Scientist: The target is ArsN2, an arsenic resistance N-acetyltransferase from Halobacteria: MRDEPDAERADSDNPTDDGPAVDLVPATGSGVEWVHRLLESADLPVSDLNGPQRDDGPVLSVVRADPGRVGCIGIERYGEHGLLRSAVVRERYRGDGYGRAAVRAVEAEASDAGIESLSLLTTTAADFFAALGCERVERSAIPEPVRGSAEFSDLCPDSAVVMYRPL

The starting design is a 79-residue minibinder: RNFDGEVLKEFKYKGYDAYVVRDSYGDKMAFVYDKDGNLPHMYEVSELEIVNGKIVNMKLEPFLPTDISKEEIERFARQ

Predicted starting complex, target first:
């Protein structure tokens, strides 16, 4: 299963501005259950996300905007490098720029925290991430600590596109 | 259960544990857990009126497809 936004076919008409305002709110309590149900509905992995968030594990966030909870997105930190994962926009909110806004928000938070790159795997959203400035790369170009993650070694098929961008 | 927010009402629906919650973001949700306590059926609450601790009006919208009738949950909540 792959970490990817479901916004590929439904991006906004003119994303040159900031798009809709979003807040990334760390998932806690019932918010974790909410995120897990959304990930399952998008056929994305939840098996390594059970239980309380770990200090060294993925940080899962609810993406909130004007209409309420519009999606989820996660990032896993490996030193100066991040692995983007668990990105989903709810079906009813696709096409309004929320996926782009969520990724931009994660990038801003990651950069503020000293993360210098984002890596990700996707089977369906490579064009979406390319439009955001991510580059398709070989797996060997991904920072070694990230390549050792469960996402890169176990969870994603060989057919997944590997993407990368410096922050 | 550990809810991110305030439980406004707790009730039973045919052996399920049901909760109406105002989350820490201000959104109102309903969570309906089966007897195994697995991942819940979830609804957004679009209308809610509580008078003297009783739900007198509630309208739900399913978050994801579900075979549990929102109208039945709404009715049981008022009991």
């Amino acid at each position: 299963m792959r970490d990817e936004p479901d916004a590929e076919r439904a991006d906004s008409d003119n994303p040159t501005d900031d798009g809709p305002a979003v807040d990334l709110v760390p998932a806690t309590g019932s918010g974790v259950e909410w995120v897990h149900r959304l990930l399952e509905s998008a056929d994305l992995p939840v098996s390594d996300l059970n239980g309380p968030q770990r200090d060294d594990g993925p940080v899962l966030s609810v993406v909130r905007a004007d209409p309420g909870r519009v999606g989820c997105i996660g990032i896993e930190r490996y030193g100066e490098h991040g692995l983007l994962r668990s990105a989903v926009v709810r079906e009813r909110y696709r096409g309004d720029g929320y996926g782009r806004a969520a990724v931009r928000a994660v990038e801003a938070e990651a950069s503020d925290a000293g993360i210098e790159s984002l890596s990700l795997l996707t089977t369906t959203a490579a064009d979406f991430f390319a439009a955001l400035g991510c580059e398709r790369v070989e797996r060997s170009a991904i920072p070694e600590p990230v390549r050792g993650s469960a996402e890169f070694s176990d969870l994603c098929p060989d057919s997944a596109v590997v993407m990368y961008r410096p922050l | 259960r550990n809810f991110d927010g305030e439980v406004l009402k707790e009730f039973k629906y045919k052996g399920y544990d049901a909760y109406v919650v105002r989350d820490s973001y201000g959104d109102k949700m309903a969570f309906v857990y089966d007897k195994d306590g697995n991942l819940p059926h979830m609804y957004e609450v679009s209308e809610l009126e509580i008078v003297n601790g009783k739900i007198v009006n509630m309208k739900l919208e399913p978050f994801l497809p579900t075979d549990i009738s929102k109208e039945e949950i709404e009715r049981f909540a008022r009991q």

Where do they meet?

Colleague: The site centres on a target helix bearing Ser30, Glu33, Trp34 and Arg37. Binder Met42 and Phe63 rest against that tryptophan, while binder Asp23, Asp27 and Glu44 pair with target arginines around it. The structures and binding outcomes here are all predictions, with no measurements behind them.

Scientist: Taking the starting binder as the baseline, is the p.Tyr25Lys variant worth pursuing for binding?

Colleague: Yes, it is predicted to bind better. In this binder loop, lysine lies against target Val25 and Arg64 as tyrosine does, and adds a salt bridge to target Asp23. Its long chain probably preserves the packing while delivering a complementary charge. Binder Phe63 also gains contact with target Arg37. This becomes the baseline.

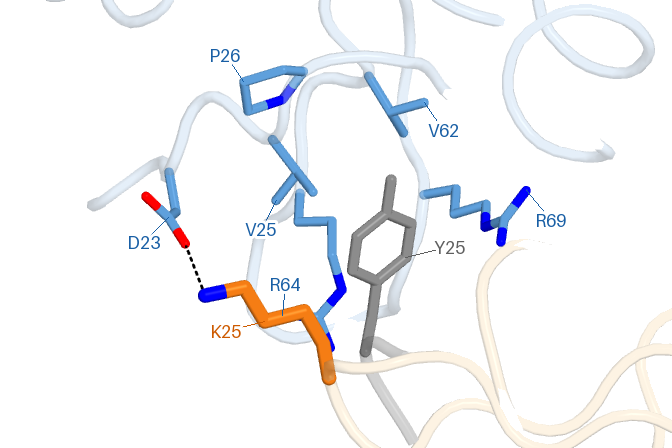
The p.Tyr25Lys change beside target Asp23, Val25 and Arg64, with the old side chain gray, the new one orange and target residues blue. In every panel, a dashed line is a polar contact in that particular model; only those that persist from model to model count as bonds in the text.

Scientist: Say whether p.Lys25Tyr with p.Pro40Ala and p.Met42Leu raises binding.

Colleague: It doesn't; it lowers predicted binding, so the baseline stays. The salt bridge to target Asp23 becomes a hydrogen bond. On the binder's fourth strand, Ala40 keeps a backbone hydrogen bond to target Arg37 but leaves Glu33, and Leu42 touches only target Trp34, where methionine also reaches Glu33 and Arg37. Any of these losses could contribute.

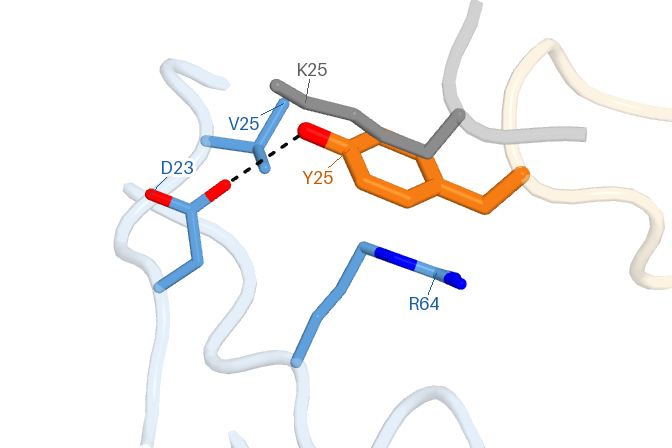
The p.Lys25Tyr change beside target Asp23, Val25 and Arg64.

Scientist: Is binding enhanced by the variant with p.Asp27Trp, p.Tyr33Asn and p.Leu64Trp?

Colleague: No, it is predicted to be greatly diminished, and the binder cannot be placed reliably. In the baseline, third-strand Asp27 pairs with target Arg64, binder Tyr33 hydrogen-bonds to target Glu33, and binder loop residue Leu64 lies against target Arg37 and Ser41. Lost charge, shorter reach and added bulk are all plausible causes.

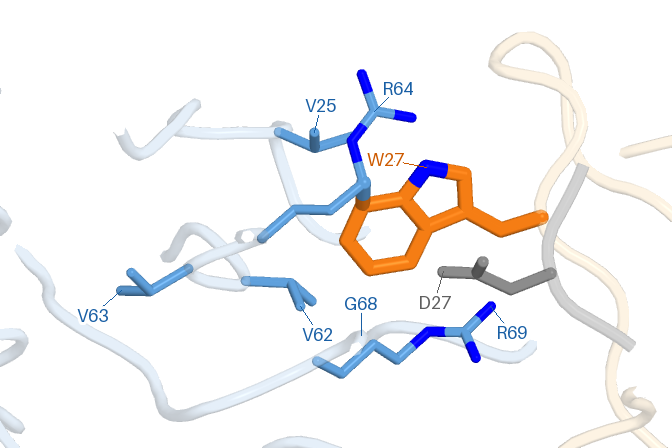
The p.Asp27Trp change near target Val25, Arg64 and Arg69.

Scientist: Is p.Pro40Ala alone worth pursuing?

Colleague: No, it is predicted to bind worse. Proline touches target Glu33 and makes a backbone hydrogen bond to Arg37, whereas alanine only grazes that arginine. Binder Leu39 also loses target His36 and Arg37, and binder Met42 loses target Glu33. In this baseline, the rigid proline may help position its neighbours.

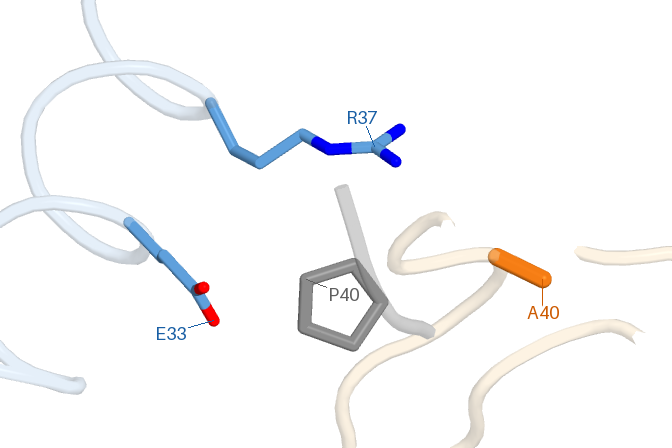
The p.Pro40Ala change beside target Glu33 and Arg37.

Scientist: Say whether combining p.Asp23Glu, p.Leu39Lys and p.Pro40Ile raises binding.

Colleague: It doesn't; predicted binding falls sharply, with no dependable bound structure. Binder Asp23, on the second strand, pairs with target Arg69, and glutamate lengthens that side chain. Binder loop residue Leu39 lies against target Glu33, His36 and Arg37, so lysine might be repelled by the arginine. The proline goes too, and the effects can't be separated.

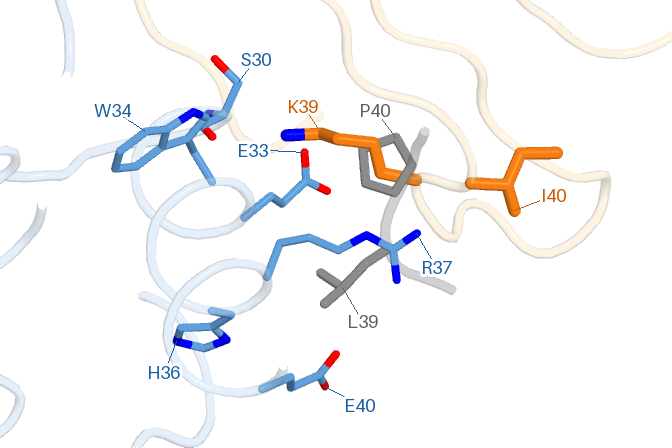
The p.Leu39Lys and p.Pro40Ile changes, laid onto the baseline's pose, near target Glu33, His36 and Arg37.

Scientist: Is binding enhanced by p.Met42Val with p.Phe63Ser?

Colleague: No, diminished in the prediction. The binder's Phe63 ring reaches from a loop to target Trp34, Arg37, Leu38 and Arg90; serine offers just a backbone hydrogen bond to Arg90. Binder Val42 retains only target Trp34. Elsewhere, binder Leu64 shifts from target Ser41 to Leu38, and binder Met29 and Pro65 gain contacts, but these apparently cannot replace the lost nonpolar packing.

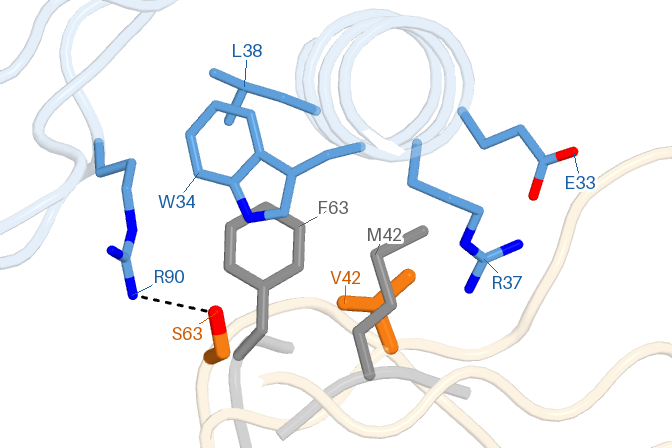
The p.Phe63Ser and p.Met42Val changes near target Trp34, Arg37, Leu38 and Arg90.

Scientist: Is the variant with p.Phe3Tyr and p.Phe31Tyr worth pursuing?

Colleague: No, it is modelled to bind worse. Both binder rings, in the opening loop and third strand, still touch target Ser30, but neither new hydroxyl gains a hydrogen bond to the target. Binder Tyr33 also stops packing against target Glu33. Partly burying an unpaired hydroxyl may be the cost.

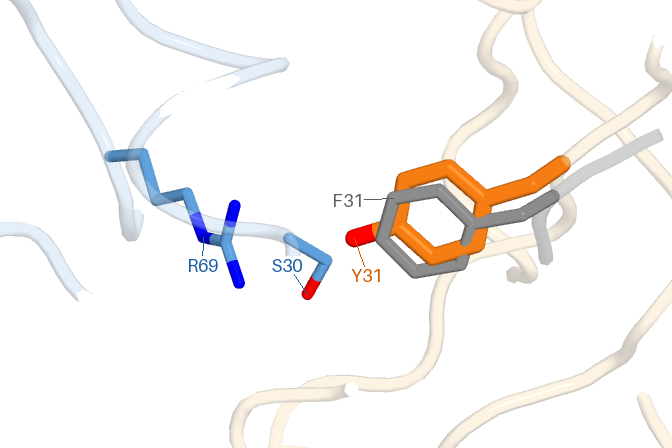
The p.Phe31Tyr change near target Ser30 and Arg69.

Scientist: Say whether p.Leu39Ile raises binding.

Colleague: It doesn't; it lowers computed binding. Leucine spans target Glu33, His36 and Arg37, while isoleucine keeps only Arg37. Branching closer to the backbone probably covers less of this helix face. The baseline still carries only p.Tyr25Lys.

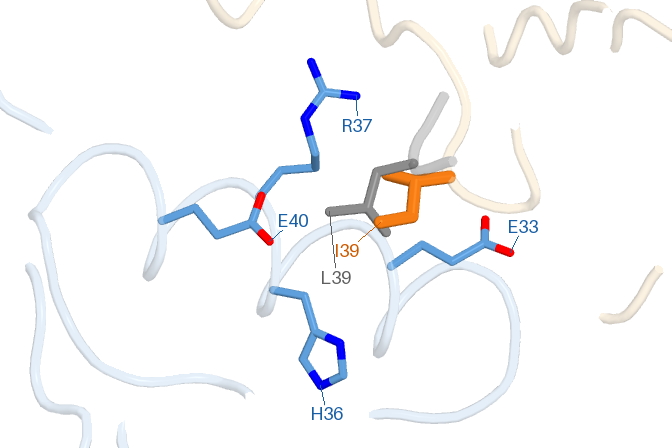
The p.Leu39Ile change beside target Glu33, His36 and Arg37.

Scientist: Is binding enhanced by p.Phe31Tyr, p.Leu39Ile and p.Tyr43Phe together?

Colleague: Yes, predicted binding is enhanced, and all three enter the baseline. Binder Tyr31 now hydrogen-bonds to target Ser30, and binder Asp4 gains hydrogen bonds to that serine and the target's Gly31 backbone. This network may outweigh the losses: binder Ile39 only brushes target Arg37, binder Lys25 loses its salt bridge, and binder Phe3 and Tyr33 lose packing. Position 43, on the binder's fourth strand, has no lasting target contact with either ring. No single change can take the credit, especially as two also occur in variants predicted to be weaker.

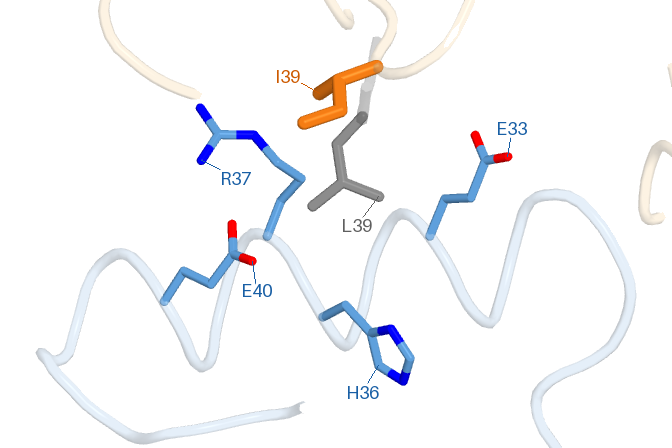
The p.Leu39Ile change near target Glu33, His36, Arg37 and Glu40.

Scientist: Is the variant with p.Asp4Glu, p.Asp23Gln and p.Leu64His worth pursuing?

Colleague: No, it is predicted to bind far worse, and its placement is uncertain. In the baseline's opening loop, Asp4 engages target Ser30, Gly31 and Arg69, an arrangement that a longer acid may not fit. Glutamine removes another charge facing Arg69, and histidine puts a polar ring where leucine meets target Arg37 and Ser41.

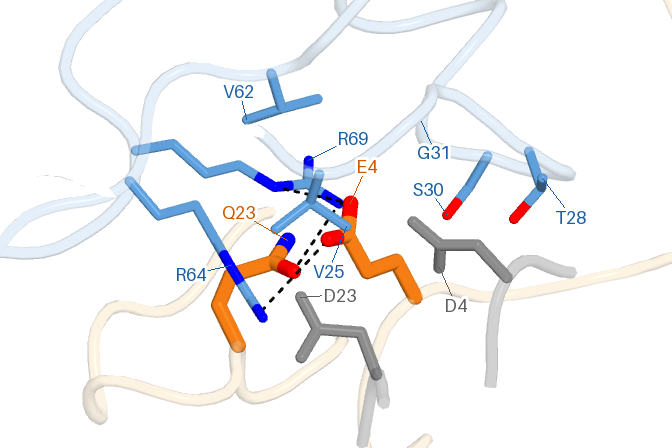
The p.Asp4Glu and p.Asp23Gln changes near target Ser30, Gly31 and Arg69.

Scientist: Say whether p.Asp4Ser with p.Phe63Leu raises binding.

Colleague: It doesn't; predicted binding drops steeply, and no trustworthy complex emerges. Serine can hydrogen-bond but cannot replace the salt bridge to target Arg69. Leucine stays hydrophobic but lacks the broad ring that meets target Trp34, Leu38 and Arg90. Either or both could be responsible.

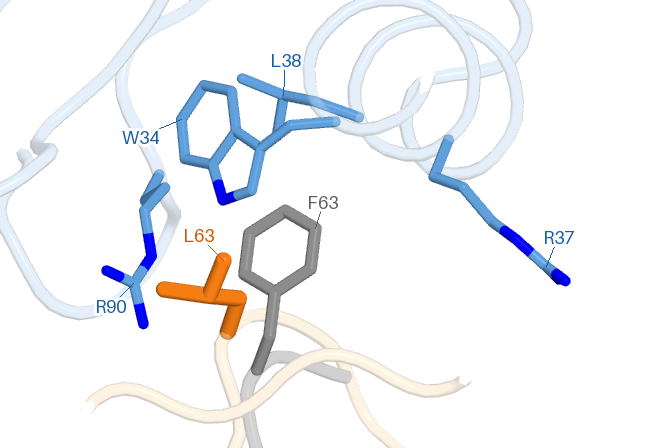
The p.Phe63Leu change near target Trp34, Leu38 and Arg90.

Scientist: Is binding enhanced by p.Met42His with p.Phe63Asn?

Colleague: No, it is computed to be much diminished. The structure is too uncertain to read new contacts, but both baseline residues lie against target Trp34. Making both polar probably deprives that tryptophan of its hydrophobic cover.

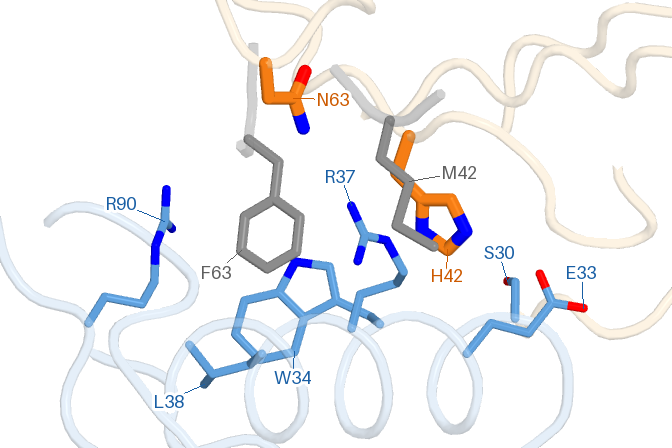
The p.Phe63Asn and p.Met42His changes, laid onto the baseline's pose, near target Glu33, Trp34, Leu38 and Arg90.

Scientist: Is the variant with p.Met42Phe, p.Phe63Ile and p.Leu64Val worth pursuing?

Colleague: No, it is expected to bind far worse. Binder Phe42 keeps target Glu33 but loses Trp34, while binder Ile63 keeps target Trp34 but loses Leu38 and Arg90. Valine retains leucine's partners. Farther away, binder Asp4 loses the hydrogen bonds it had gained to target Ser30 and Gly31. All three replacements are hydrophobic, so shape seems to matter as well.

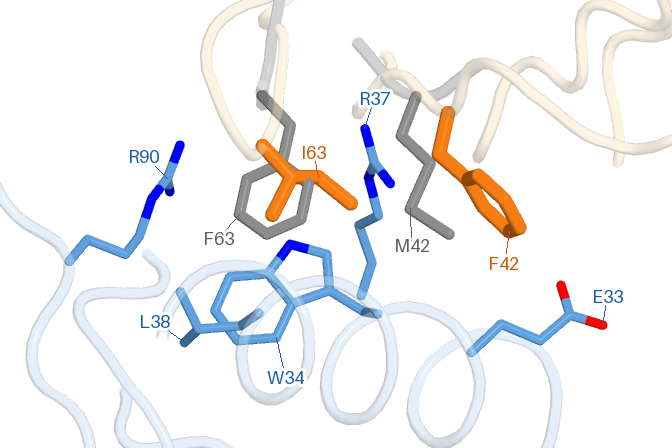
The p.Phe63Ile and p.Met42Phe changes near target Glu33, Trp34, Leu38 and Arg90.

Scientist: Say whether p.Phe3Asn with p.Asp27Trp raises binding.

Colleague: It doesn't; modelled binding is far lower, with no convincing way to dock. Binder Phe3 only skims target Gly29 and Ser30, whereas binder Asp27 forms a salt bridge with target Arg64. Both variants containing p.Asp27Trp fare very poorly, which casts suspicion on trading that acid for a bulky ring, though neither isolates it.

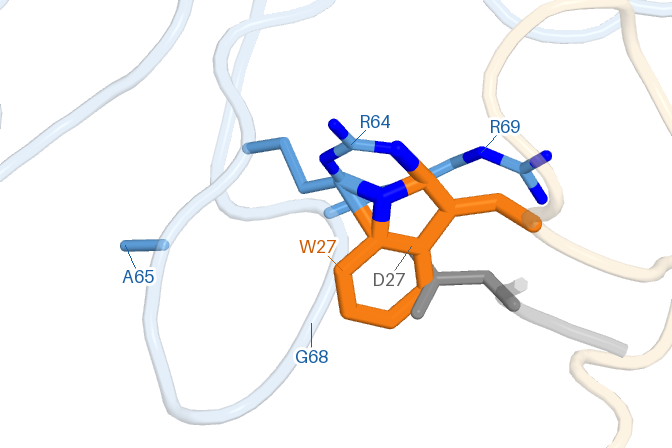
The p.Asp27Trp change near target Arg64, Gly68 and Arg69.

Scientist: Is binding enhanced by p.Pro40Ala with p.Ile68Leu?

Colleague: Yes, enhanced in the prediction, and both join the baseline. Here proline hardly reaches target Glu33, so there may be less to lose than before; alanine just brushes target Arg37. Binder loop position 68 makes no persistent target contact either way. The gains lie elsewhere: binder Lys25 regains its salt bridge to target Asp23, binder Met29 meets target Trp34, and binder Ile39 meets target Glu33. The binder may settle differently, but the contacts don't reveal which change is responsible.

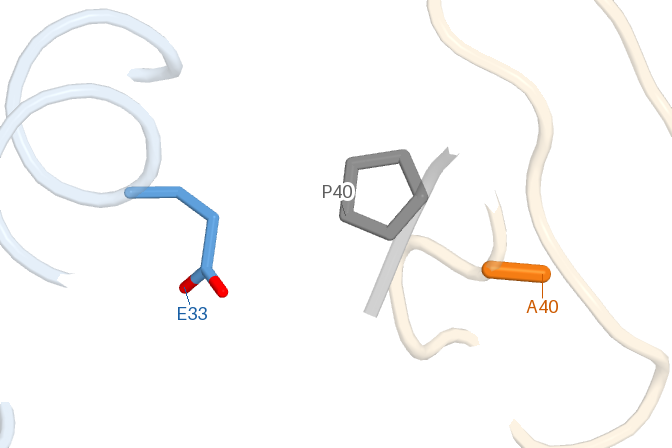
The p.Pro40Ala change beside target Glu33.

Scientist: Is the p.Asn52Asp variant worth pursuing?

Colleague: Not for binding; the prediction is about the same, so the baseline stays. Neither residue at this binder loop position steadily touches the target, which probably explains why the added charge matters little.

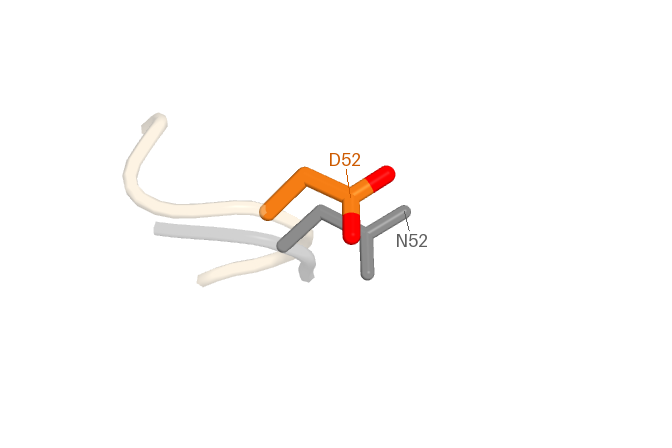
The p.Asn52Asp change, with no target residue close enough to be drawn.

Scientist: Say whether combining p.Phe3Leu, p.Ile39Leu and p.Glu44Lys raises binding.

Colleague: It doesn't; it greatly lowers predicted binding and leaves the bound arrangement unresolved. Binder Glu44, on the fourth strand, pairs with target Arg90, so lysine could turn attraction into repulsion. The other changes may contribute too: binder Phe3 has little target contact, but binder Ile39 touches target Glu33 and makes a backbone hydrogen bond to Arg37.

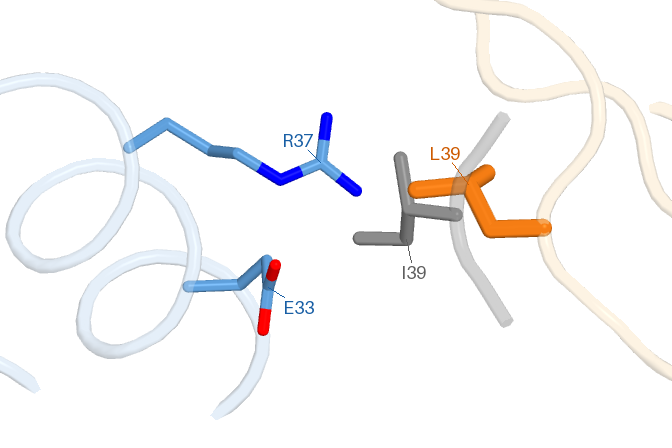
The p.Ile39Leu change, laid onto the baseline's pose, beside target Glu33 and Arg37.

Scientist: Which design is best overall?

Colleague: The one carrying p.Tyr25Lys, p.Phe31Tyr, p.Leu39Ile, p.Pro40Ala, p.Tyr43Phe and p.Ile68Leu. It is predicted to bind far better than the start, with a confidently modelled interface. Its sequence is: RNFDGEVLKEFKYKGYDAYVVRDSKGDKMAYVYDKDGNIAHMFEVSELEIVNGKIVNMKLEPFLPTDLSKEEIERFARQ

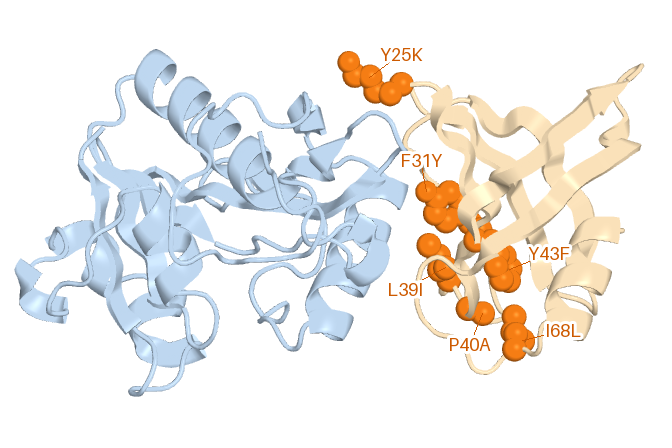
The whole final complex, with the target pale blue, the binder pale orange and side chains that differ from the start as orange spheres.

Scientist: What does this target want from a binder?

Colleague: The predictions favor well-shaped hydrophobic cover over target Trp34, from flexible methionines at binder positions 29 and 42 and an aromatic ring at 63, with Leu64 alongside. Near target Ser30 and Gly31, they favor hydrogen bonding from binder Asp4 and Tyr31. They also favor matched charges: binder Asp4 and Asp23 facing target Arg69, binder Asp27 facing target Arg64, binder Glu44 facing target Arg90, and binder Lys25 facing target Asp23. Only the lysine's benefit is shown in isolation; the rest is inferred from contacts and combined changes.

They argue against removing or reversing those acids, and against polar or differently shaped replacements at binder positions 42 and 63. Binder positions 39 and 40 depend on context: isoleucine and alanine each lower predicted binding alone, yet both belong to the best design, so judge them together with the changes that accompany them.